User: What is the target, and where does the binder sit?

Reply: It is an Actinomycetes protein containing an Activator of Hsp90 ATPase homologue 1/2-like C-terminal domain. The binder, a nanobody, is modelled against helices and neighbouring loops and strands. Every structure and binding effect here comes from computation rather than experiment.

User: The target sequence is: MTDGTLETIDGRPALRFERTLAHSVERVWRAVSVPAELERWFPAAAEWTPATGETFEAYGATGEVIEVDAPHRLAWTFGGERYSFDLTAEGDGCRLIFIHVFGDRAIAAQTAAGWETYFARLEPHLAGGFLSEAEAHGSWDRWEELHERYAERFGVDPTPGRQFLEAQRAGQ

The starting nanobody, numbered sequentially along its chain, is: EVQLVESGGGLVQPGRSLTLSCAASGFYIGNAVMGWYRQAPGKQRELVAAILGSSITYADSVKGRFTISRDNAKNSIYLQMNSLRPEDTALYYCAAAFYIDWRSYWGQGTQVTVSS

Modelled complex:
């Protein structure tokens, strides 16, 4: 498991995560593309048919599937931001690359902490188990630790992520 | 995209009441921790009230005087402020904190001034 990296893609900030999974490309493809599987590990389960041009709605906003090359590539937009999974065979397993291109470098650390806590749920799901959201972020304590570490590494002001965390704890 | 627009601020005398409104667009408020915050001159922004589902939290300084409420049909939250005091004078912000993207979104703020 490798830490996320902050990159620039087409002049925009982007986060990249890479995972090496002991599951076939075909198994991992279902986990990242099928709504019923996404519900078990991913932050939002889009009610989509993963086909190029299909639109979907989540949380009052509209997204669009922009590329599907099963079982290797899925890309979509949501809220003006872009997301992609790329899967390649690696022996009997799968290398997964996730990229999220977003608009504001200032939220990079909290976004990275969020993704890392959610990617911790992927392997339990693939193994037929379930790791809850609360367990994954440690009732926000692990998320806080990750956020502070990413803020230091990326050289970003931690204030926006700390404010988000305060709000989340206030709504428990 | 995501927008939060506060209204209802103004100048009022101590002991009077005021209602703030926050209209949200670009998202469904039921999917976020919605809240009211305030910032007095020279002070840090502080939580006043937050709501998620049936869970409501108030700052100690406003308990029993302020009430947060939500109207899902209007995609709005409100803050009823009773028994206002000069120390309630501040710029009041509406905020939404989304679990799915780990971000908070803020309104422009509405000024509340409590003075004789």
């Amino acid at each position: 498991m490798t830490d996320g990296t902050l990159e620039t893609i087409d002049g925009r900030p982007a986060l990249r995560f890479e995972r090496t999974l002991a599951h076939s490309v075909e198994r991992v493809w279902r986990a990242v593309s099928v709504p019923a599987e996404l519900e078990r590990w991913f932050p939002a389960a889009a009610e989509w048919t993963p086909a190029t041009g299909e639109t979907f709605e989540a949380y009052g906003a509209t997204g669009e599937v922009i590329e599907v090359d099963a079982p290797h590539r899925l890309a979509w937009t949501f809220g003006g931001e872009r997301y992609s999974f790329d899967l390649t065979a690696e022996g009997d397993g799968c290398r997964l690359i996730f990229i999220h291109v977003f608009g504001d470098r200032a939220i990079a650390a909290q976004t990275a902490a969020g993704w890392e806590t959610y990617f911790a749920r992927l392997e339990p799901h693939l193994a037929g188990g379930f790791l809850s959201e609360a367990e994954a972020h440690g009732s926000w304590d692990r998320w806080e630790e990750l956020h502070e570490r990413y803020a230091e590494r990326f050289g970003v002001d931690p204030t926006p992520g700390r404010q988000f965390l305060e709000a989340q704890r206030a709504g428990q | 995209e995501v927008q939060l627009v506060e209204s209802g601020g103004g100048l009022v005398q101590p002991g009077r009441s005021l209602t703030l409104s926050c209209a949200a667009s670009g998202f469904y408020i039921g999917n976020a921790v919605m809240g009211w915050y305030r910032q007095a001159p020279g002070k840090q922004r502080e939580l006043v009230a937050a709501i998620l589902g049936s869970s409501i939290t108030y700052a100690d300084s406003v308990k029993g005087r302020f009430t947060i409420s939500r109207d899902n049909a209007k995609n709005s939250i409100y803050l009823q402020m009773n028994s206002l005091r000069p120390e309630d004078t501040a710029l009041y912000y509406c905020a939404a904190a989304f679990y799915i993207d780990w971000r908070s979104y803020w309104g422009q703020g509405t000024q509340v001034t409590v003075s004789s």

In CDR1, binder V33 rests against target A167, Q168 and G171. Is V33I favourable or unfavourable for binding?

Reply: Strongly unfavourable, by prediction. Isoleucine keeps those neighbours, but binder S55 and A97 lose hydrogen bonds to target Q172 and Q168, respectively. The extra bulk may push the surfaces apart. The start remains the reference, the best design so far, on which each candidate is built.

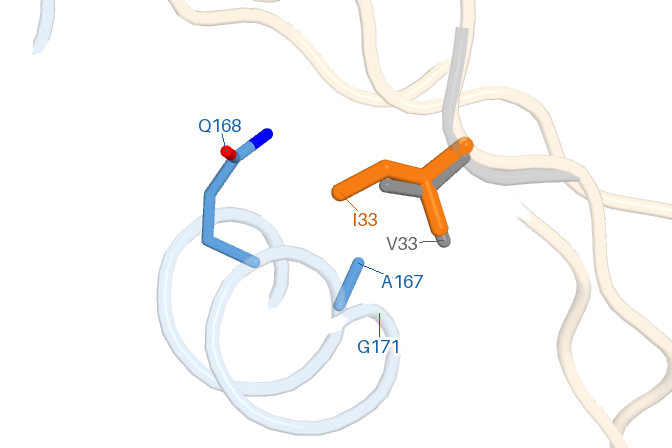
V33I beside target A167, Q168 and G171, with the old side chain gray, the new orange and target residues blue. The close-ups each come from a single predicted structure, whose polar contacts are dashed; some don't hold up in repeat predictions, and the text doesn't count them.

User: Binder Y28, also in CDR1, grazes target Y59 and G60. Is the Y28T candidate a stronger binder or a weaker one?

Reply: A stronger predicted binder, and the new reference. Threonine makes no lasting target contact, so contacts don't explain the gain.

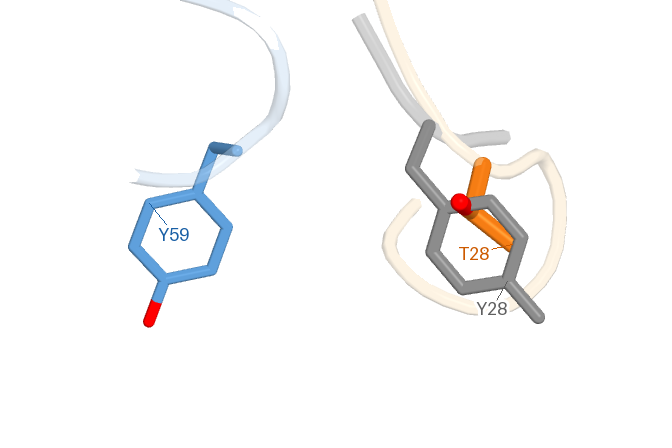
Y28T near target Y59.

User: In CDR2, L52 touches target G171. In CDR3, W102 nestles among target P43, T111, G114, W115, Y118, W140, W143 and F164. Do L52T and W102R together make a better binder?

Reply: No, a far worse one in the prediction, with no reliable placement. Burying a charge among aromatic rings is plausibly costly, though neither mutation is isolated.

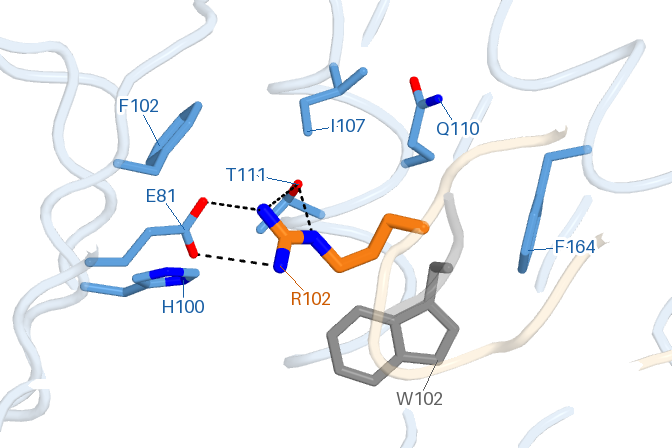
W102R with target I107, Q110, T111 and F164.

User: In CDR2, S55 hydrogen-bonds to the target backbone at G171 and Q172. What does S55Q do?

Reply: It greatly impairs predicted binding. Glutamine bonds to target T62 instead, and binder Y99 leaves target W140, suggesting that the nanobody shifts.

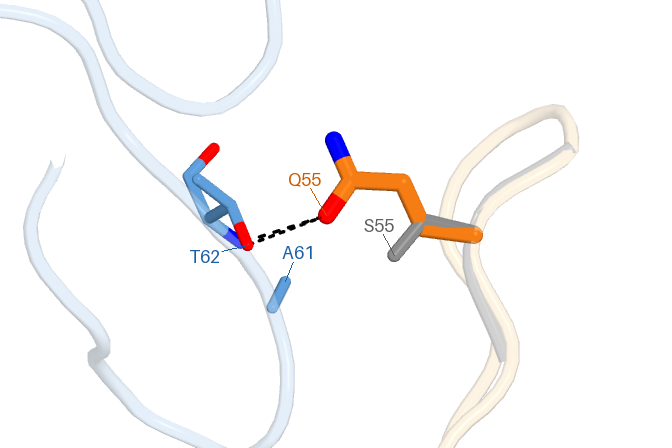
S55Q near target A61 and T62, with the old binder laid onto the new pose.

User: In CDR3, A97 touches target F164, and its backbone bonds to target Q168. Is A97T, with W102M in the aromatic pocket, a help or a hindrance?

Reply: A large predicted hindrance. Threonine touches target F164, A167 and Q168 without that bond, while methionine misses target P43, W115, Y118 and W140. Either loss could matter.

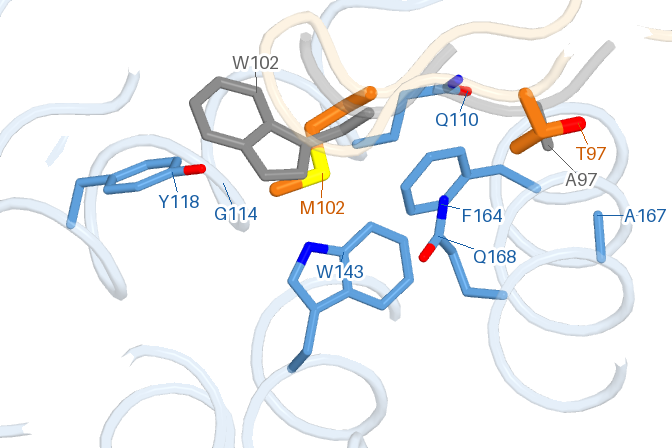
W102M and A97T with target Y118, W143, F164 and Q168.

User: In CDR3, R103 forms a salt bridge with target E81 and leans on target I107. Is R103D favourable or unfavourable when paired with A97H, beside target F164?

Reply: Very unfavourable, as modelled, and no dependable pose emerges. Aspartate could repel target E81, and histidine could crowd the space alanine fits.

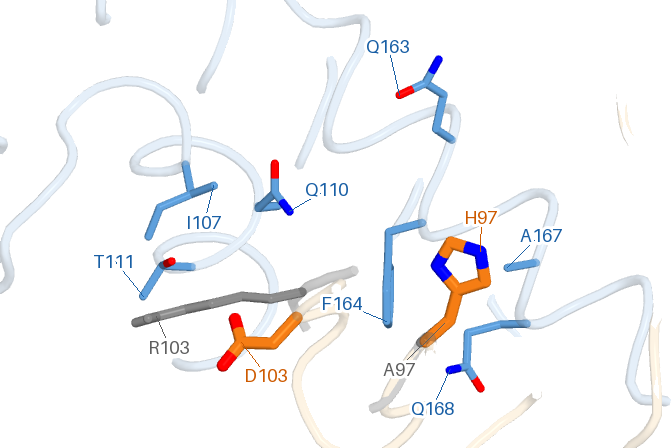
R103D and A97H laid onto the earlier pose, near target I107, F164 and Q168.

User: V33L changes the valine against target A167, and R103K changes the partner of target E81. Stronger or weaker together?

Reply: Much weaker by prediction, with an uncertain placement. Leucine may crowd the target helix, but lysine could contribute too.

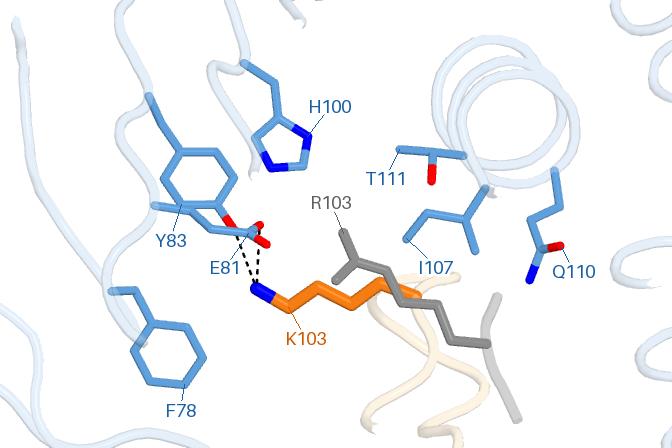
R103K with target E81, H100 and I107.

User: Binder L52 touches target G171, while Y99 in CDR3 lies against target E133 and W140. Do L52Y and Y99V make a better binder?

Reply: Yes, they are predicted to, and both join the reference. Binder Y52 still meets target G171, V99 contacts target Y118 and W140, and binder I100 gains target A44. Compact valine may let CDR3 settle better, though the credit can't be divided.

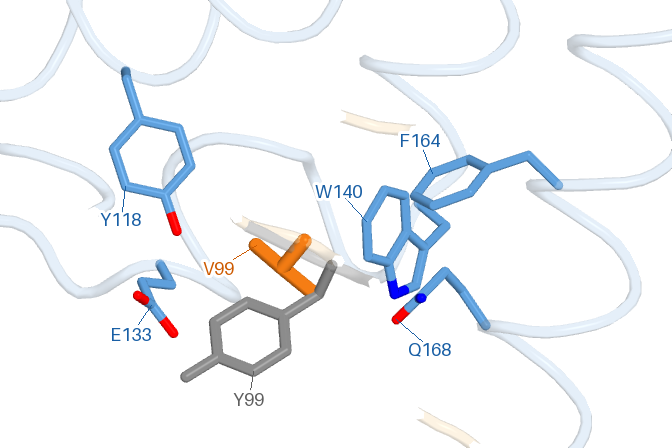
Y99V with target Y118, E133 and W140.

User: In CDR2, T57 touches target A170 and bonds to its backbone, while S104 in CDR3 brushes target F164. Explain what T57V with S104G does.

Reply: The pair sharply impairs computed binding and leaves the pose unresolved. Valine lacks threonine's bonding hydroxyl, and glycine may loosen CDR3.

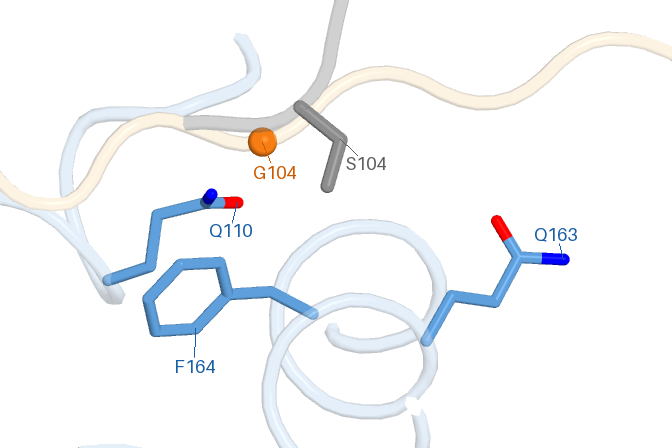
S104G near target Q110, Q163 and F164.

User: Binder W102 now contacts target P43, T111, G114, W115, Y118 and F164. What is your verdict on W102H alone?

Reply: A major hindrance, as predicted. Histidine keeps the backbone bond to target Q110 and adds a hydrogen bond to target W143, but loses target P43, T111 and W115. Binder V99 also loses target Y118. A new polar bond apparently can't replace the larger ring's packing.

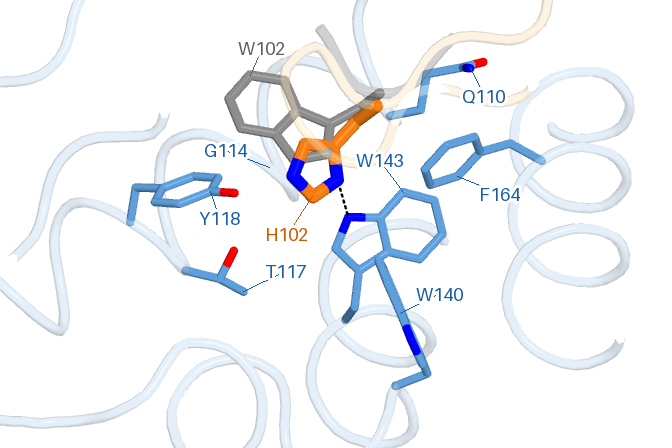
W102H among target Q110, Y118, W143 and F164.

User: Is W102Y in that pocket, with R103K at the salt bridge, favourable or unfavourable?

Reply: Heavily unfavourable in the modelling, which cannot place this candidate reliably. Tyrosine is aromatic but differs in shape and polarity, and lysine may add its own cost.

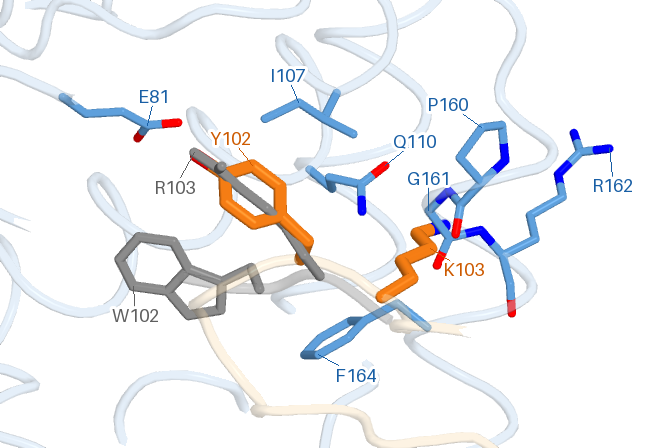
W102Y and R103K laid onto the earlier pose, near target E81, I107 and F164.

User: Binder Y52 rests on target G171, and F98 in CDR3 skims target F164 and Q168. With Y52G and F98L, is the candidate stronger or weaker?

Reply: Stronger by prediction, so it becomes the reference. Both new residues touch those neighbours only lightly. Binder S55 gains packing against target Q172 but loses its bond to target G171. Shedding bulky rings may ease the fit, though contacts give no clear explanation.

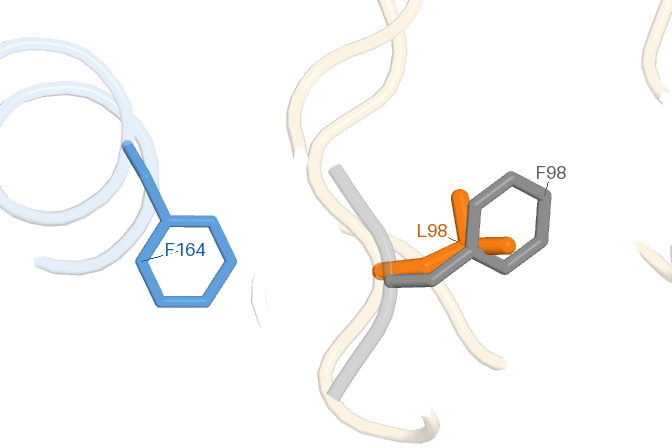
F98L beside target F164.

User: Binder R103 still meets target E81 and I107. Does R103K alone make a better binder?

Reply: No, it is predicted to be worse. Lysine keeps both contacts, but binder W102 loses target P43 and W115. New contacts, including binder T28 with target Y59, apparently don't compensate. Arginine's shape may help seat the neighbouring tryptophan.

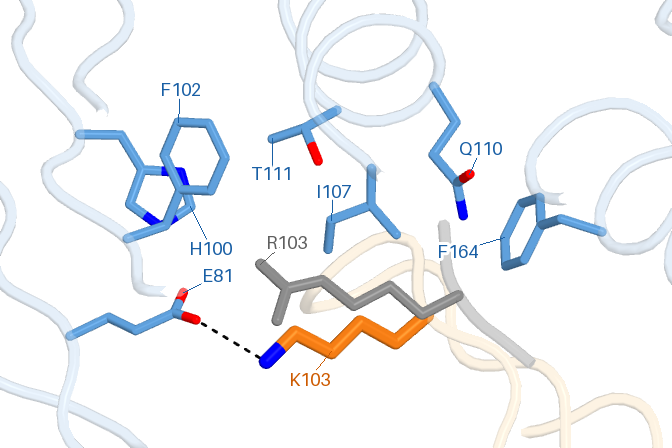
R103K with target E81, F102 and I107.

User: Binder L98 grazes target F164 and Q168. What does L98M do alongside R103Y at the salt bridge?

Reply: Together they severely impair predicted binding. Methionine makes only glancing contacts, and binder V33 loses target A167. Tyrosine keeps target I107 but forfeits the salt bridge, a likely contributor.

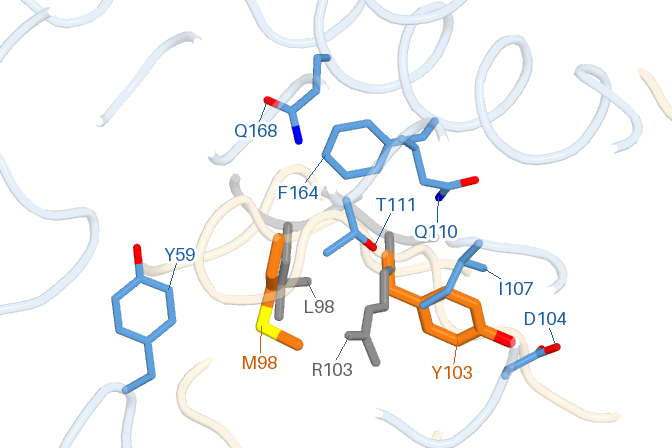
R103Y and L98M with target Y59, I107 and F164.

User: Binder T28 lightly touches target Y59. Is T28W, with W102L in the aromatic pocket, a help or a hindrance?

Reply: A large computed hindrance, with no trustworthy pose. Leucine may underfill the pocket, and bulk at binder position 28 may also cost something.

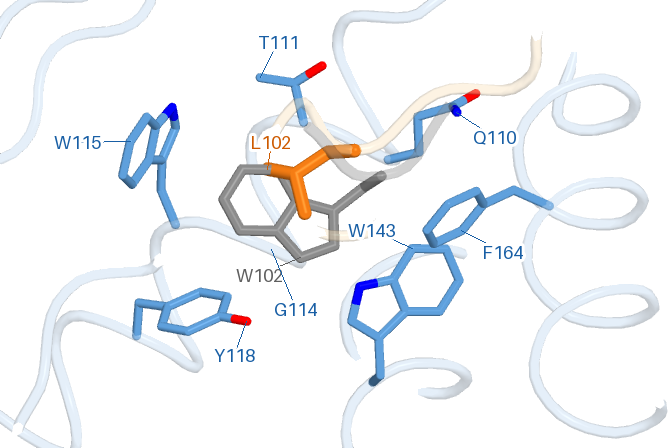
W102L among target W115, Y118 and F164.

User: Is W102V alone, in that same pocket, favourable or unfavourable?

Reply: Strongly unfavourable by prediction, and the placement is uncertain. Valine is probably too short to span the pocket.

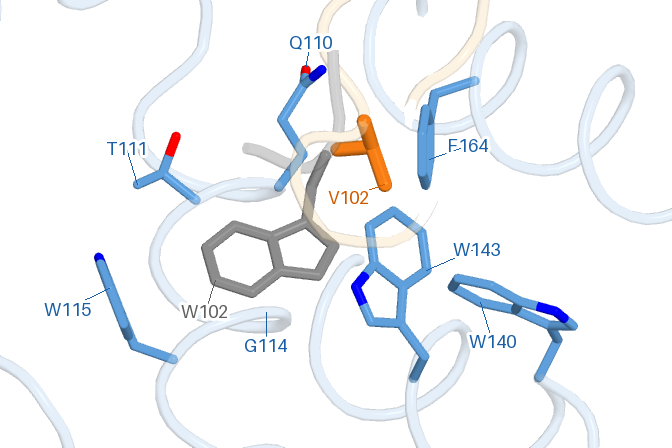
W102V laid onto the earlier pose, near target T111, W115 and F164.

User: Binder S55 bonds to the backbone of target Q172, and binder R103 pairs with target E81. Do S55Q and R103H give a stronger or weaker binder?

Reply: A far weaker one, as modelled. Glutamine touches target G171 and Q172 without the hydrogen bond, and mostly neutral histidine retains target I107 without the salt bridge. Binder W102 also loses target P43 and W115. All these losses may contribute.

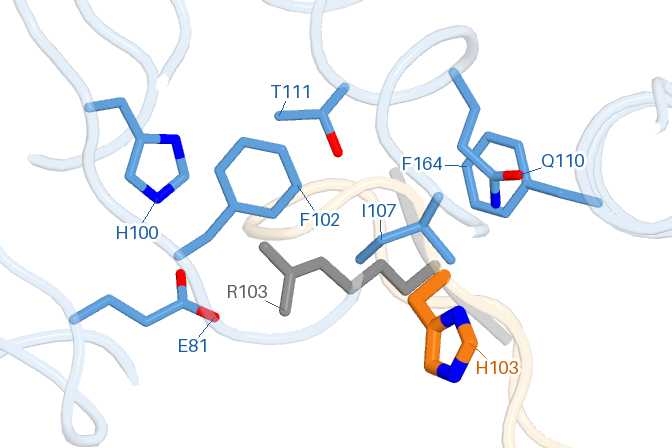
R103H with target E81, H100 and I107.

User: Which candidate is best overall?

Reply: The one carrying Y28T, L52G, F98L and Y99V. It has a confidently modelled interface and is predicted to bind far better than the start.

Its sequence is: EVQLVESGGGLVQPGRSLTLSCAASGFTIGNAVMGWYRQAPGKQRELVAAIGGSSITYADSVKGRFTISRDNAKNSIYLQMNSLRPEDTALYYCAAALVIDWRSYWGQGTQVTVSS

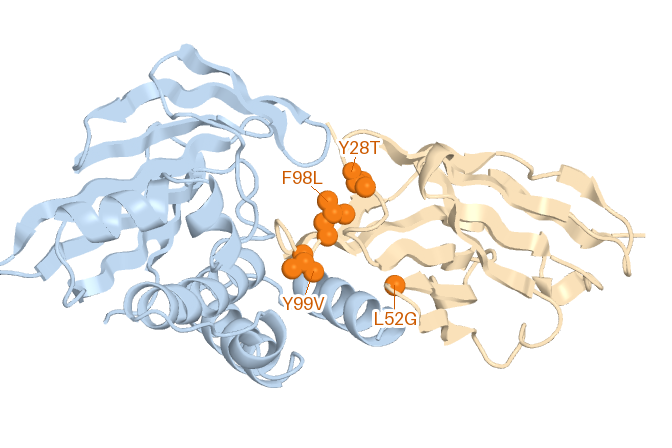
The final complex, with the target pale blue, the binder pale orange and side chains that differ from the start as orange spheres.

User: What does this target want from a binder?

Reply: The predictions favour a CDR3 with W102 filling the pocket around target W115, Y118 and F164, and R103 pairing with target E81, where even lysine falls short. Small binder A97 bonds through its backbone to target Q168, while binder V99 and I100 supply hydrophobic packing.

Outside CDR3, they favour compact V33 against the target helix, and short hydroxyl side chains at binder 55 and 57 to bond with the target backbone. They disfavour replacing W102, removing the charge at binder 103, or enlarging binder 33 or 55. Binder positions 28, 52, 98 and 99 do well with smaller residues, although only the change at 28 is assessed alone.